The target is MORN repeat-containing protein 5 from Emiliania huxleyi.

Target sequence: GERNEAGEAEGRGVCRYPDGAVYDGEWKADKKEGRGVYRFADGVVDSCFYKQSAPVGEGVRWLADGQRAWRLRNWHRVEEISLEEARQTAERLGLPLPSPLPGA

Starting nanobody, numbered sequentially rather than by an antibody scheme: EVQLVESGGGLVQAGGSLRLSCAASGFTSTIYVDYWYRQAPGKQRVVVASINREGNTYYSNSVKGRFTISRDNAKNTVYLQMNSLKPEDTAVYYCAREESYGGRLRDHWGQGTQVTVSS

Folding the sequences together gives this model.
């Protein structure tokens, strides 16, 4: 991924964690910052905004079964929504859709 | 072994108050959100309030301004202070913790506590 003058992650990049999770998104100074997709090792996928590596604001979570989704706020699950509503919510917020979606 | 133990439910008159508690034990993850859900008779279980480890909170519109979620990190306990109760608040209230552990999300649930608000 892209690096700043200190050699820290900056811009767009992918991080694959030892526990099997993967973050694909924006970075600032080695911290998740901006838009990103976080894929858990069991196949759950979040698309959210990040600030200082913390998920902030609205987001969408697709469950690993490929059949259920949740609206998020600051990583809190706030409402179970349909897959179509999840897609519409991500599009409305300008968040990336995960590729592949869970269950694919 | 992880465990969530709820307490504080009961019967109360409309306009009254109750305080629910949820004691968590056995958890080691530092990435989690604690929730209060409720399930009214014949209805689906819905989120009422939630709090993350940093203290950020969320409230459903139906309880905002009347209910307060809080936590005592030293006791690993989450509270729901319910004021100005209405008959529509009658439900089984569930404590839940969603955590990130070993690259996986895990949901843990308490057994529920009944809250009944009489008119």

Every structure and binding outcome described here is computed, not measured.

What happens when the first trial puts R104S and L105D into the binder's CDR3 loop?

Result: a predicted loss against the starting design, which remains the incumbent, or best design so far. Binder R104 originally rests against target D42, while L105 nestles among the target's F40, V44, R61 and W75. The variant cannot be placed reliably, so its contacts are unknown. Aspartate would plausibly fare poorly in that largely nonpolar patch, though losing the arginine may also contribute.

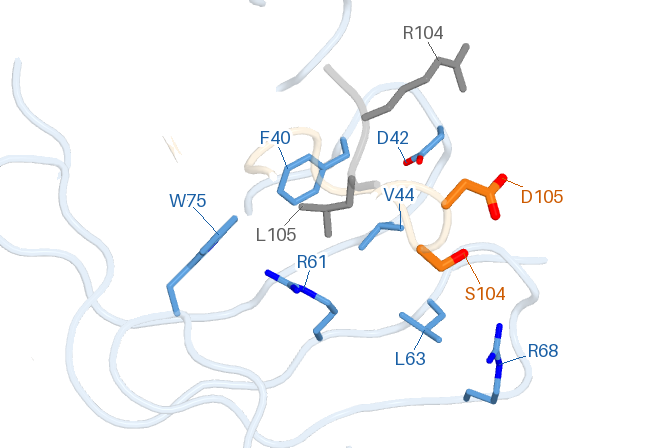
R104S and L105D laid onto the earlier pose, with old side chains gray, new ones orange and target residues, including F40, D42, V44, R61 and W75, blue. Throughout, dashed lines are the polar contacts of just the one model drawn; some don't hold up in repeat predictions, and the text doesn't count them.

How does L105R do on its own?

Result: predicted binding is about the same, and the incumbent stays. Like leucine, the arginine lies against target F40 and V44, presumably using its hydrocarbon stem. It adds a salt bridge to target D42 but brings positive charge near target R61 and R77. Nearby contacts shift too: binder E98 and S100 meet target W75, while binder G103 loses its backbone hydrogen bond to target A41. These effects may roughly cancel.

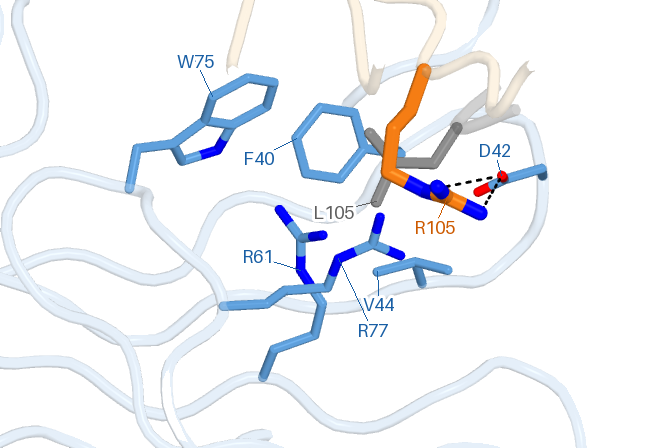
L105R with target F40, D42, V44, R61, W75 and R77.

What does T57L do in CDR2?

Result: the calculation has no real preference, so T57 is kept. Threonine and leucine alike only graze target H76, leaving little for a greasier side chain to bury. Binder N52 and N56 pick up contacts with target N74, and N52 with target H76, without a net predicted benefit.

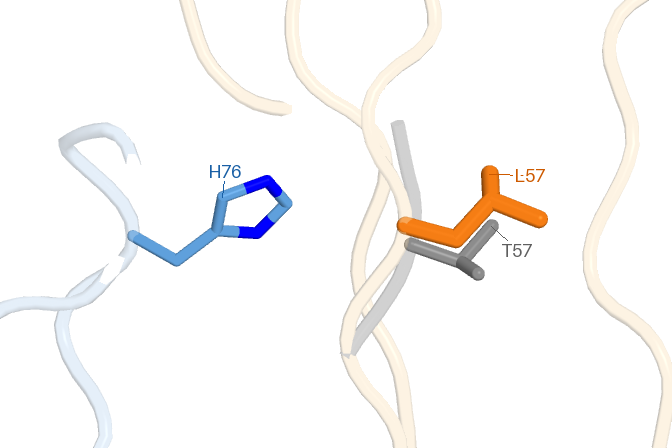
T57L beside target H76.

How does V33L in CDR1 combine with D107H in CDR3?

Result: the pair is disfavored by the calculation. In the incumbent, V33 sits against target W75 and H76, and D107 forms a salt bridge with target R77. No dependable pose emerges for the variant. Leucine may crowd the rings, and a mostly neutral histidine would give up the charge pairing, but this trial cannot separate those effects.

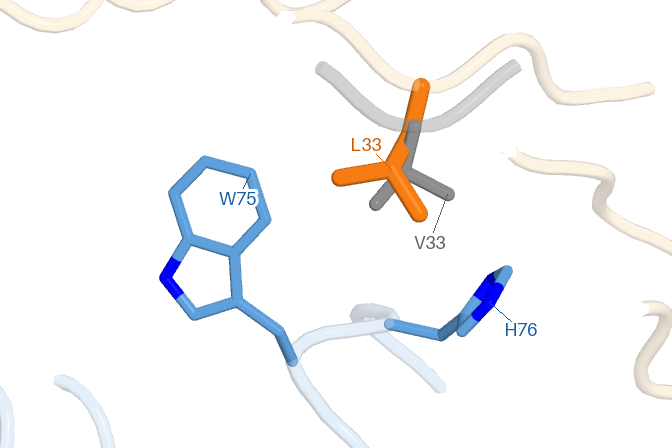
V33L with target W75 and H76.

What about V33H together with S50L in CDR2?

Result: predicted binding suffers a loss. Binder S50 touches and hydrogen-bonds to target H76, next to where V33 meets the target. The variant's binding geometry is uncertain, but leucine has no hydroxyl to preserve that bond, and histidine is larger and more polar than valine. Either change could upset the fit.

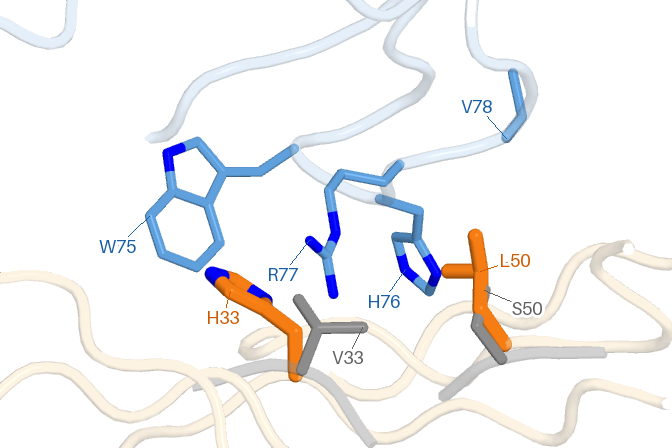
V33H and S50L laid onto the earlier pose, with target W75, H76, R77 and V78.

What comes of pairing N52H and N56S in CDR2?

Result: a large predicted gain makes this variant the incumbent. The original asparagines only brush target H76. Now binder H52 lies against target W75, and binder S56 hydrogen-bonds to target H76 through backbone and side-chain interactions. A histidine ring offers tryptophan a flat partner, and the short serine may bring its polar groups to a better distance. The credit belongs to the pair, and both substitutions carry forward.

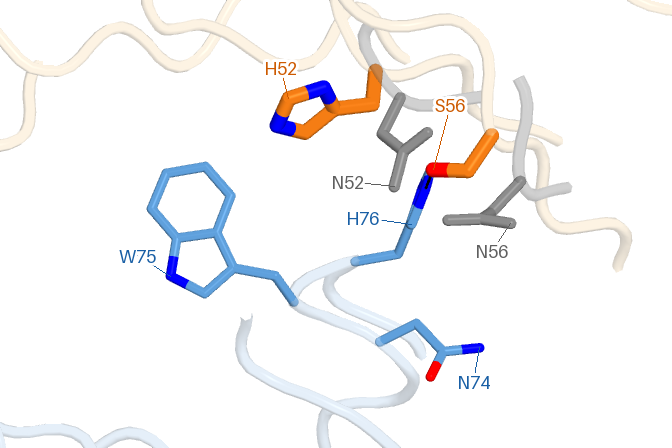
N52H and N56S with target N74, W75 and H76.

How does the design respond to V33Y and Y35E in CDR1?

Result: the calculation strongly disfavors them. Binder Y35 lies along target R77 and hydrogen-bonds to its backbone, while binder V33 contacts target W75 and H76. With no trustworthy pose for the variant, the explanation is tentative. Tyrosine may be too bulky at 33, and glutamate, although opposite in charge to arginine, lacks the broad ring that position 35 had.

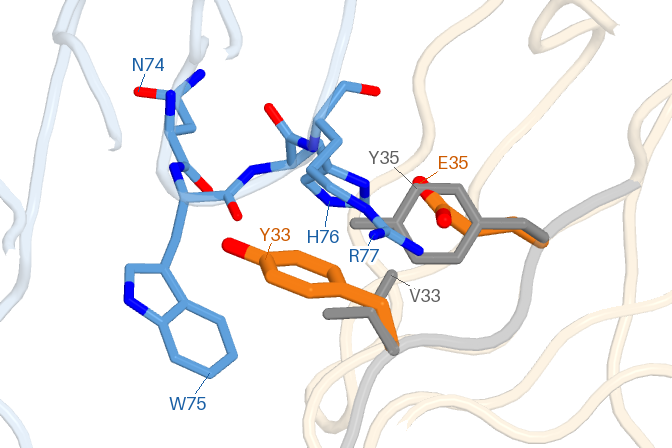
V33Y and Y35E laid onto the earlier pose, with target N74, W75, H76 and R77.

What if S56N in CDR2 accompanies R104S in CDR3?

Result: a large predicted loss. The substitutions remove the serine that hydrogen-bonds to target H76 and the arginine that leans on target D42, and the variant finds no convincing placement. Keeping binder H52 is evidently not enough to offset both changes, though their separate costs are unknown.

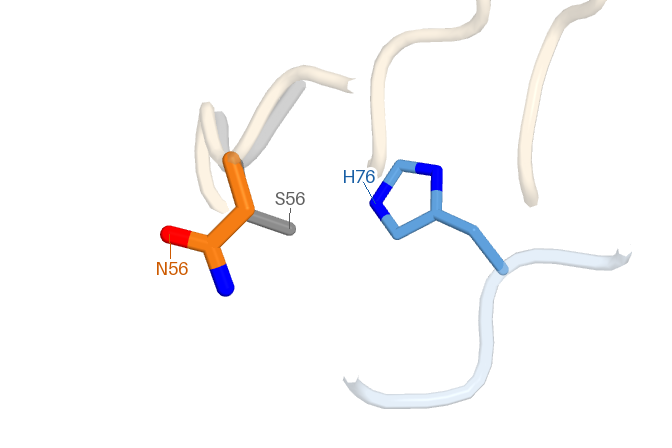
S56N beside target H76.

And H52N in CDR2 with G102R in CDR3?

Result: this combination is disfavored by the calculation. Binder N52 gives up the histidine's contact with target W75 and only skims target H76. Binder S56, though unchanged, loses its hydrogen bonds to H76. Position 102 stays at the fringe, near target D19, as either glycine or arginine. One reading is that H52 also helps hold S56 in place, although an effect of G102R cannot be excluded.

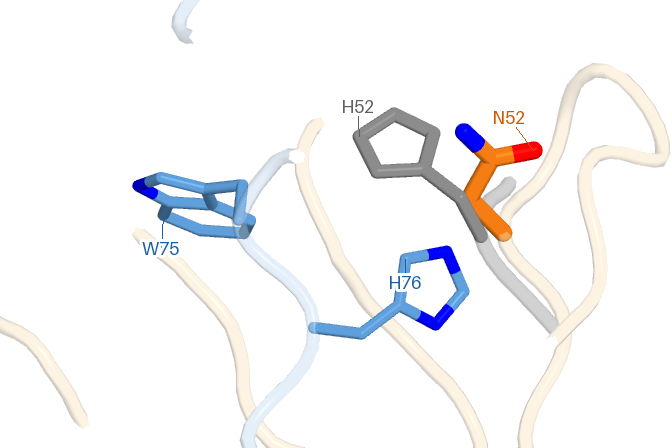
H52N with target W75 and H76.

What is the effect of S100L in CDR3?

Result: it is favored by the calculation and joins H52 and S56 in a new incumbent. Serine hardly reaches target F40, whereas leucine settles against its ring. Covering that aromatic surface with a nonpolar side chain probably explains the predicted gain, which comes despite the loss of a backbone hydrogen bond between binder L105 and target D42.

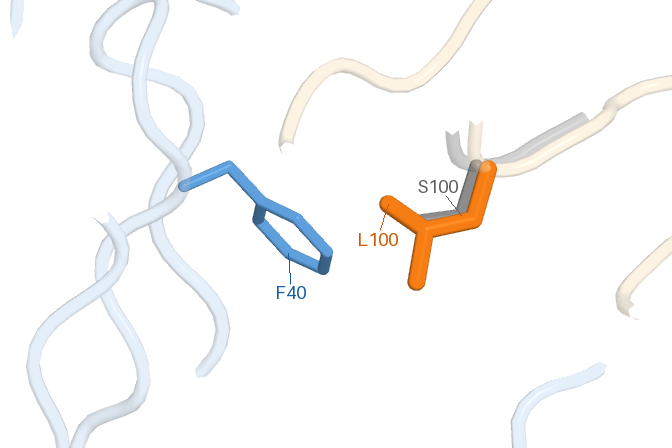
S100L beside target F40.

How does T30R fare in CDR1?

Result: essentially no predicted change, and the substitution is not kept. Neither threonine nor arginine makes a lasting contact with the target, so the added length and charge seem to have nothing to act on.

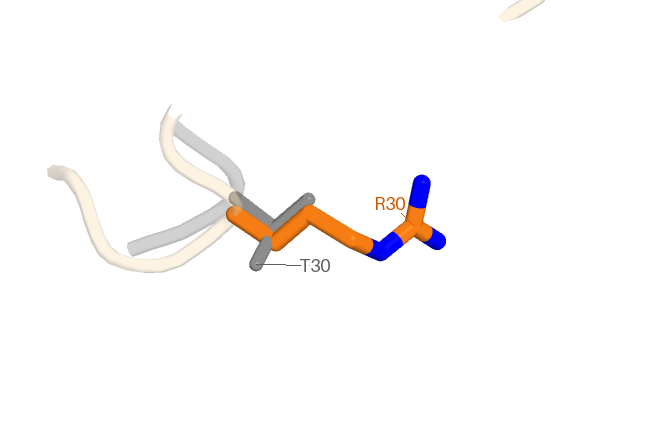
T30R, with no target residue close enough to be drawn.

What does R104Q do in CDR3?

Result: the prediction is a loss. Glutamine lies against target D42 just as arginine does, so the contacts alone do not explain the difference. Charge might, since arginine can attract a nearby aspartate even without a defined salt bridge. This also suggests that R104S contributes to the predicted losses in its paired trials.

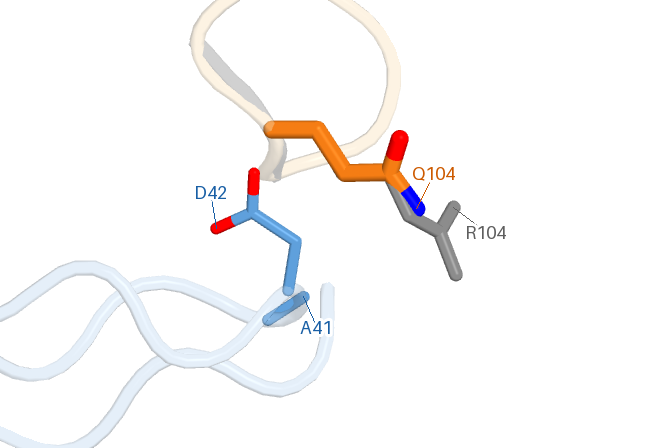
R104Q with target A41 and D42.

Where do E98D and D107G, both in CDR3, leave the design?

Result: far behind the incumbent, with a large predicted loss. Binder E98 forms salt bridges with target R61 and R77 and also lies against R77. The shorter D98 retains only the bridge to R77. Meanwhile, glycine at 107 abandons the aspartate's own bridge to R77 and makes no stable contact. Binder L105 regains its backbone hydrogen bond to target D42, apparently too little to compensate for the looser hold on the arginines.

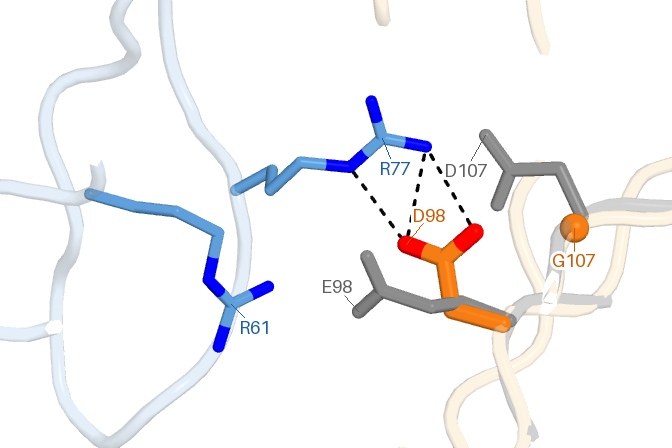
E98D and D107G with target R61 and R77.

What follows from Y35E in CDR1 plus T57Y in CDR2?

Result: the variant is strongly disfavored by the calculation. Binder E35 does form a salt bridge with target R77, but at the expense of tyrosine's packing and its hydrogen bond to the R77 backbone. Binder G103 adds a backbone hydrogen bond to target D19, and position 57 still scarcely meets target H76. Because T57L makes little difference, Y35E is the likelier cause, though it is not isolated. A new salt bridge need not repay the contacts it replaces.

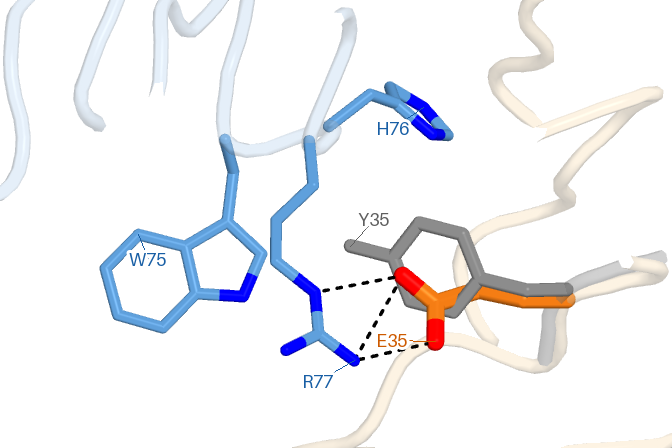
Y35E with target W75, H76 and R77.

How do L105I and D107G behave together in CDR3?

Result: they bring a large predicted loss. In the incumbent, L105 fits against target F40, R61 and W75, and D107 pairs with target R77. The variant's pose is too uncertain to read. Glycine cannot supply the salt bridge, and isoleucine, which branches closer to the backbone, may fit the patch differently. D107G appears in two heavily disfavored pairs, which casts suspicion on it without proving the case.

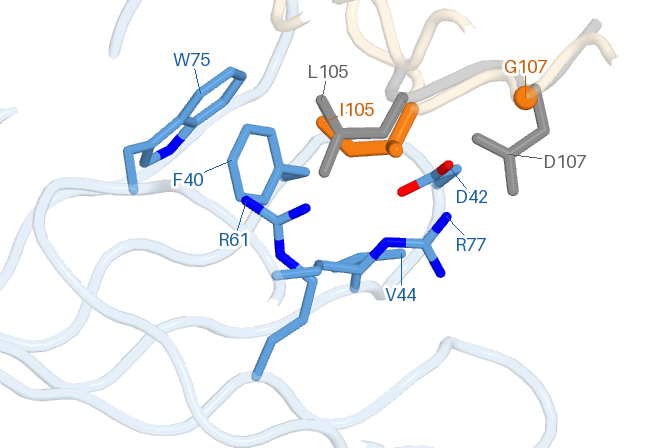
L105I and D107G with target F40, D42, V44, R61, W75 and R77.

What happens with E98L alone in CDR3?

Result: the calculation rates it about level with the incumbent, which keeps E98. Leucine loses the salt bridges to target R61 and R77 but still lies against R77. Packing may therefore matter more than charge here, perhaps because the bridges only just repay the cost of stripping water from glutamate. That would fit the earlier D98, which keeps the charge and loses the packing, although D107G clouds that comparison.

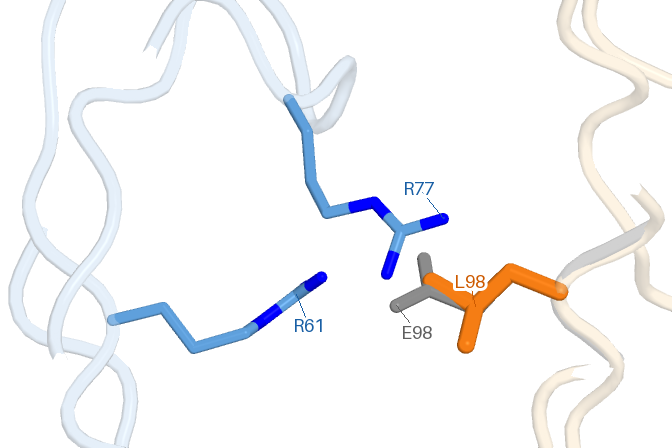
E98L with target R61 and R77.

What does G103F do in the same loop?

Result: predicted binding is largely unmoved, so G103 stays. Phenylalanine preserves the backbone-to-backbone hydrogen bond with target A41 and reaches target Y17, P18 and A21. Binder V33 also gains contact with target H76, and binder L105 with target D42 and V44. The contacts do not explain why this broader interface brings no predicted gain.

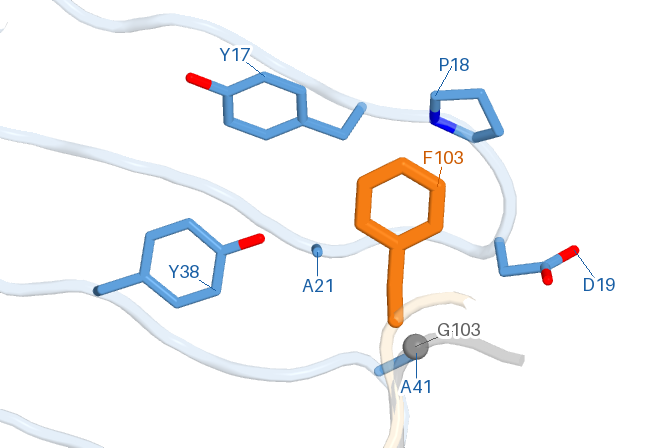
G103F with target Y17, P18, D19, A21, Y38 and A41.

The best design in this ranked series carries N52H, N56S and S100L. It shows a large predicted gain over the start, and its interface is modelled with moderate confidence.

Final sequence: EVQLVESGGGLVQAGGSLRLSCAASGFTSTIYVDYWYRQAPGKQRVVVASIHREGSTYYSNSVKGRFTISRDNAKNTVYLQMNSLKPEDTAVYYCAREELYGGRLRDHWGQGTQVTVSS

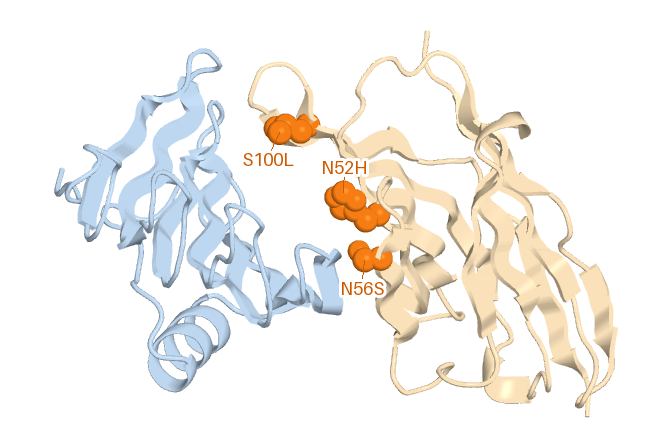
The whole final complex, with the target pale blue, the binder pale orange and the side chains changed by N52H, N56S and S100L as orange spheres.

The predictions favor a binder that engages the target's W75 to V78 stretch and its patch around F40. Target W75 is surrounded by nonpolar or ring-bearing side chains from binder I31, V33, H52 and L105. Target H76 suits small hydrogen-bonding partners, binder S50 and S56, with Y58 alongside. The H52 and S56 pair gives the largest predicted gain. Binder framework residues Y37 and V47 cover target W70, though no trial tests them.

At target R77, the calculation prefers designs that keep tyrosine at binder position 35 and aspartate at 107, on evidence from paired substitutions, while 98 accepts glutamate or leucine. Around target F40, it favors leucine at binder position 100 and a side chain with hydrocarbon reach at 105, where leucine and arginine fare alike. Beside target D42, arginine is preferred to glutamine at binder position 104.

Larger side chains tried singly at binder positions 30, 57 and 103 offer no predicted advantage. The changes to avoid, each disfavored as part of a pair, are enlarging V33, putting an acid at 35 or 105, replacing S50, H52 or S56, and giving up D107.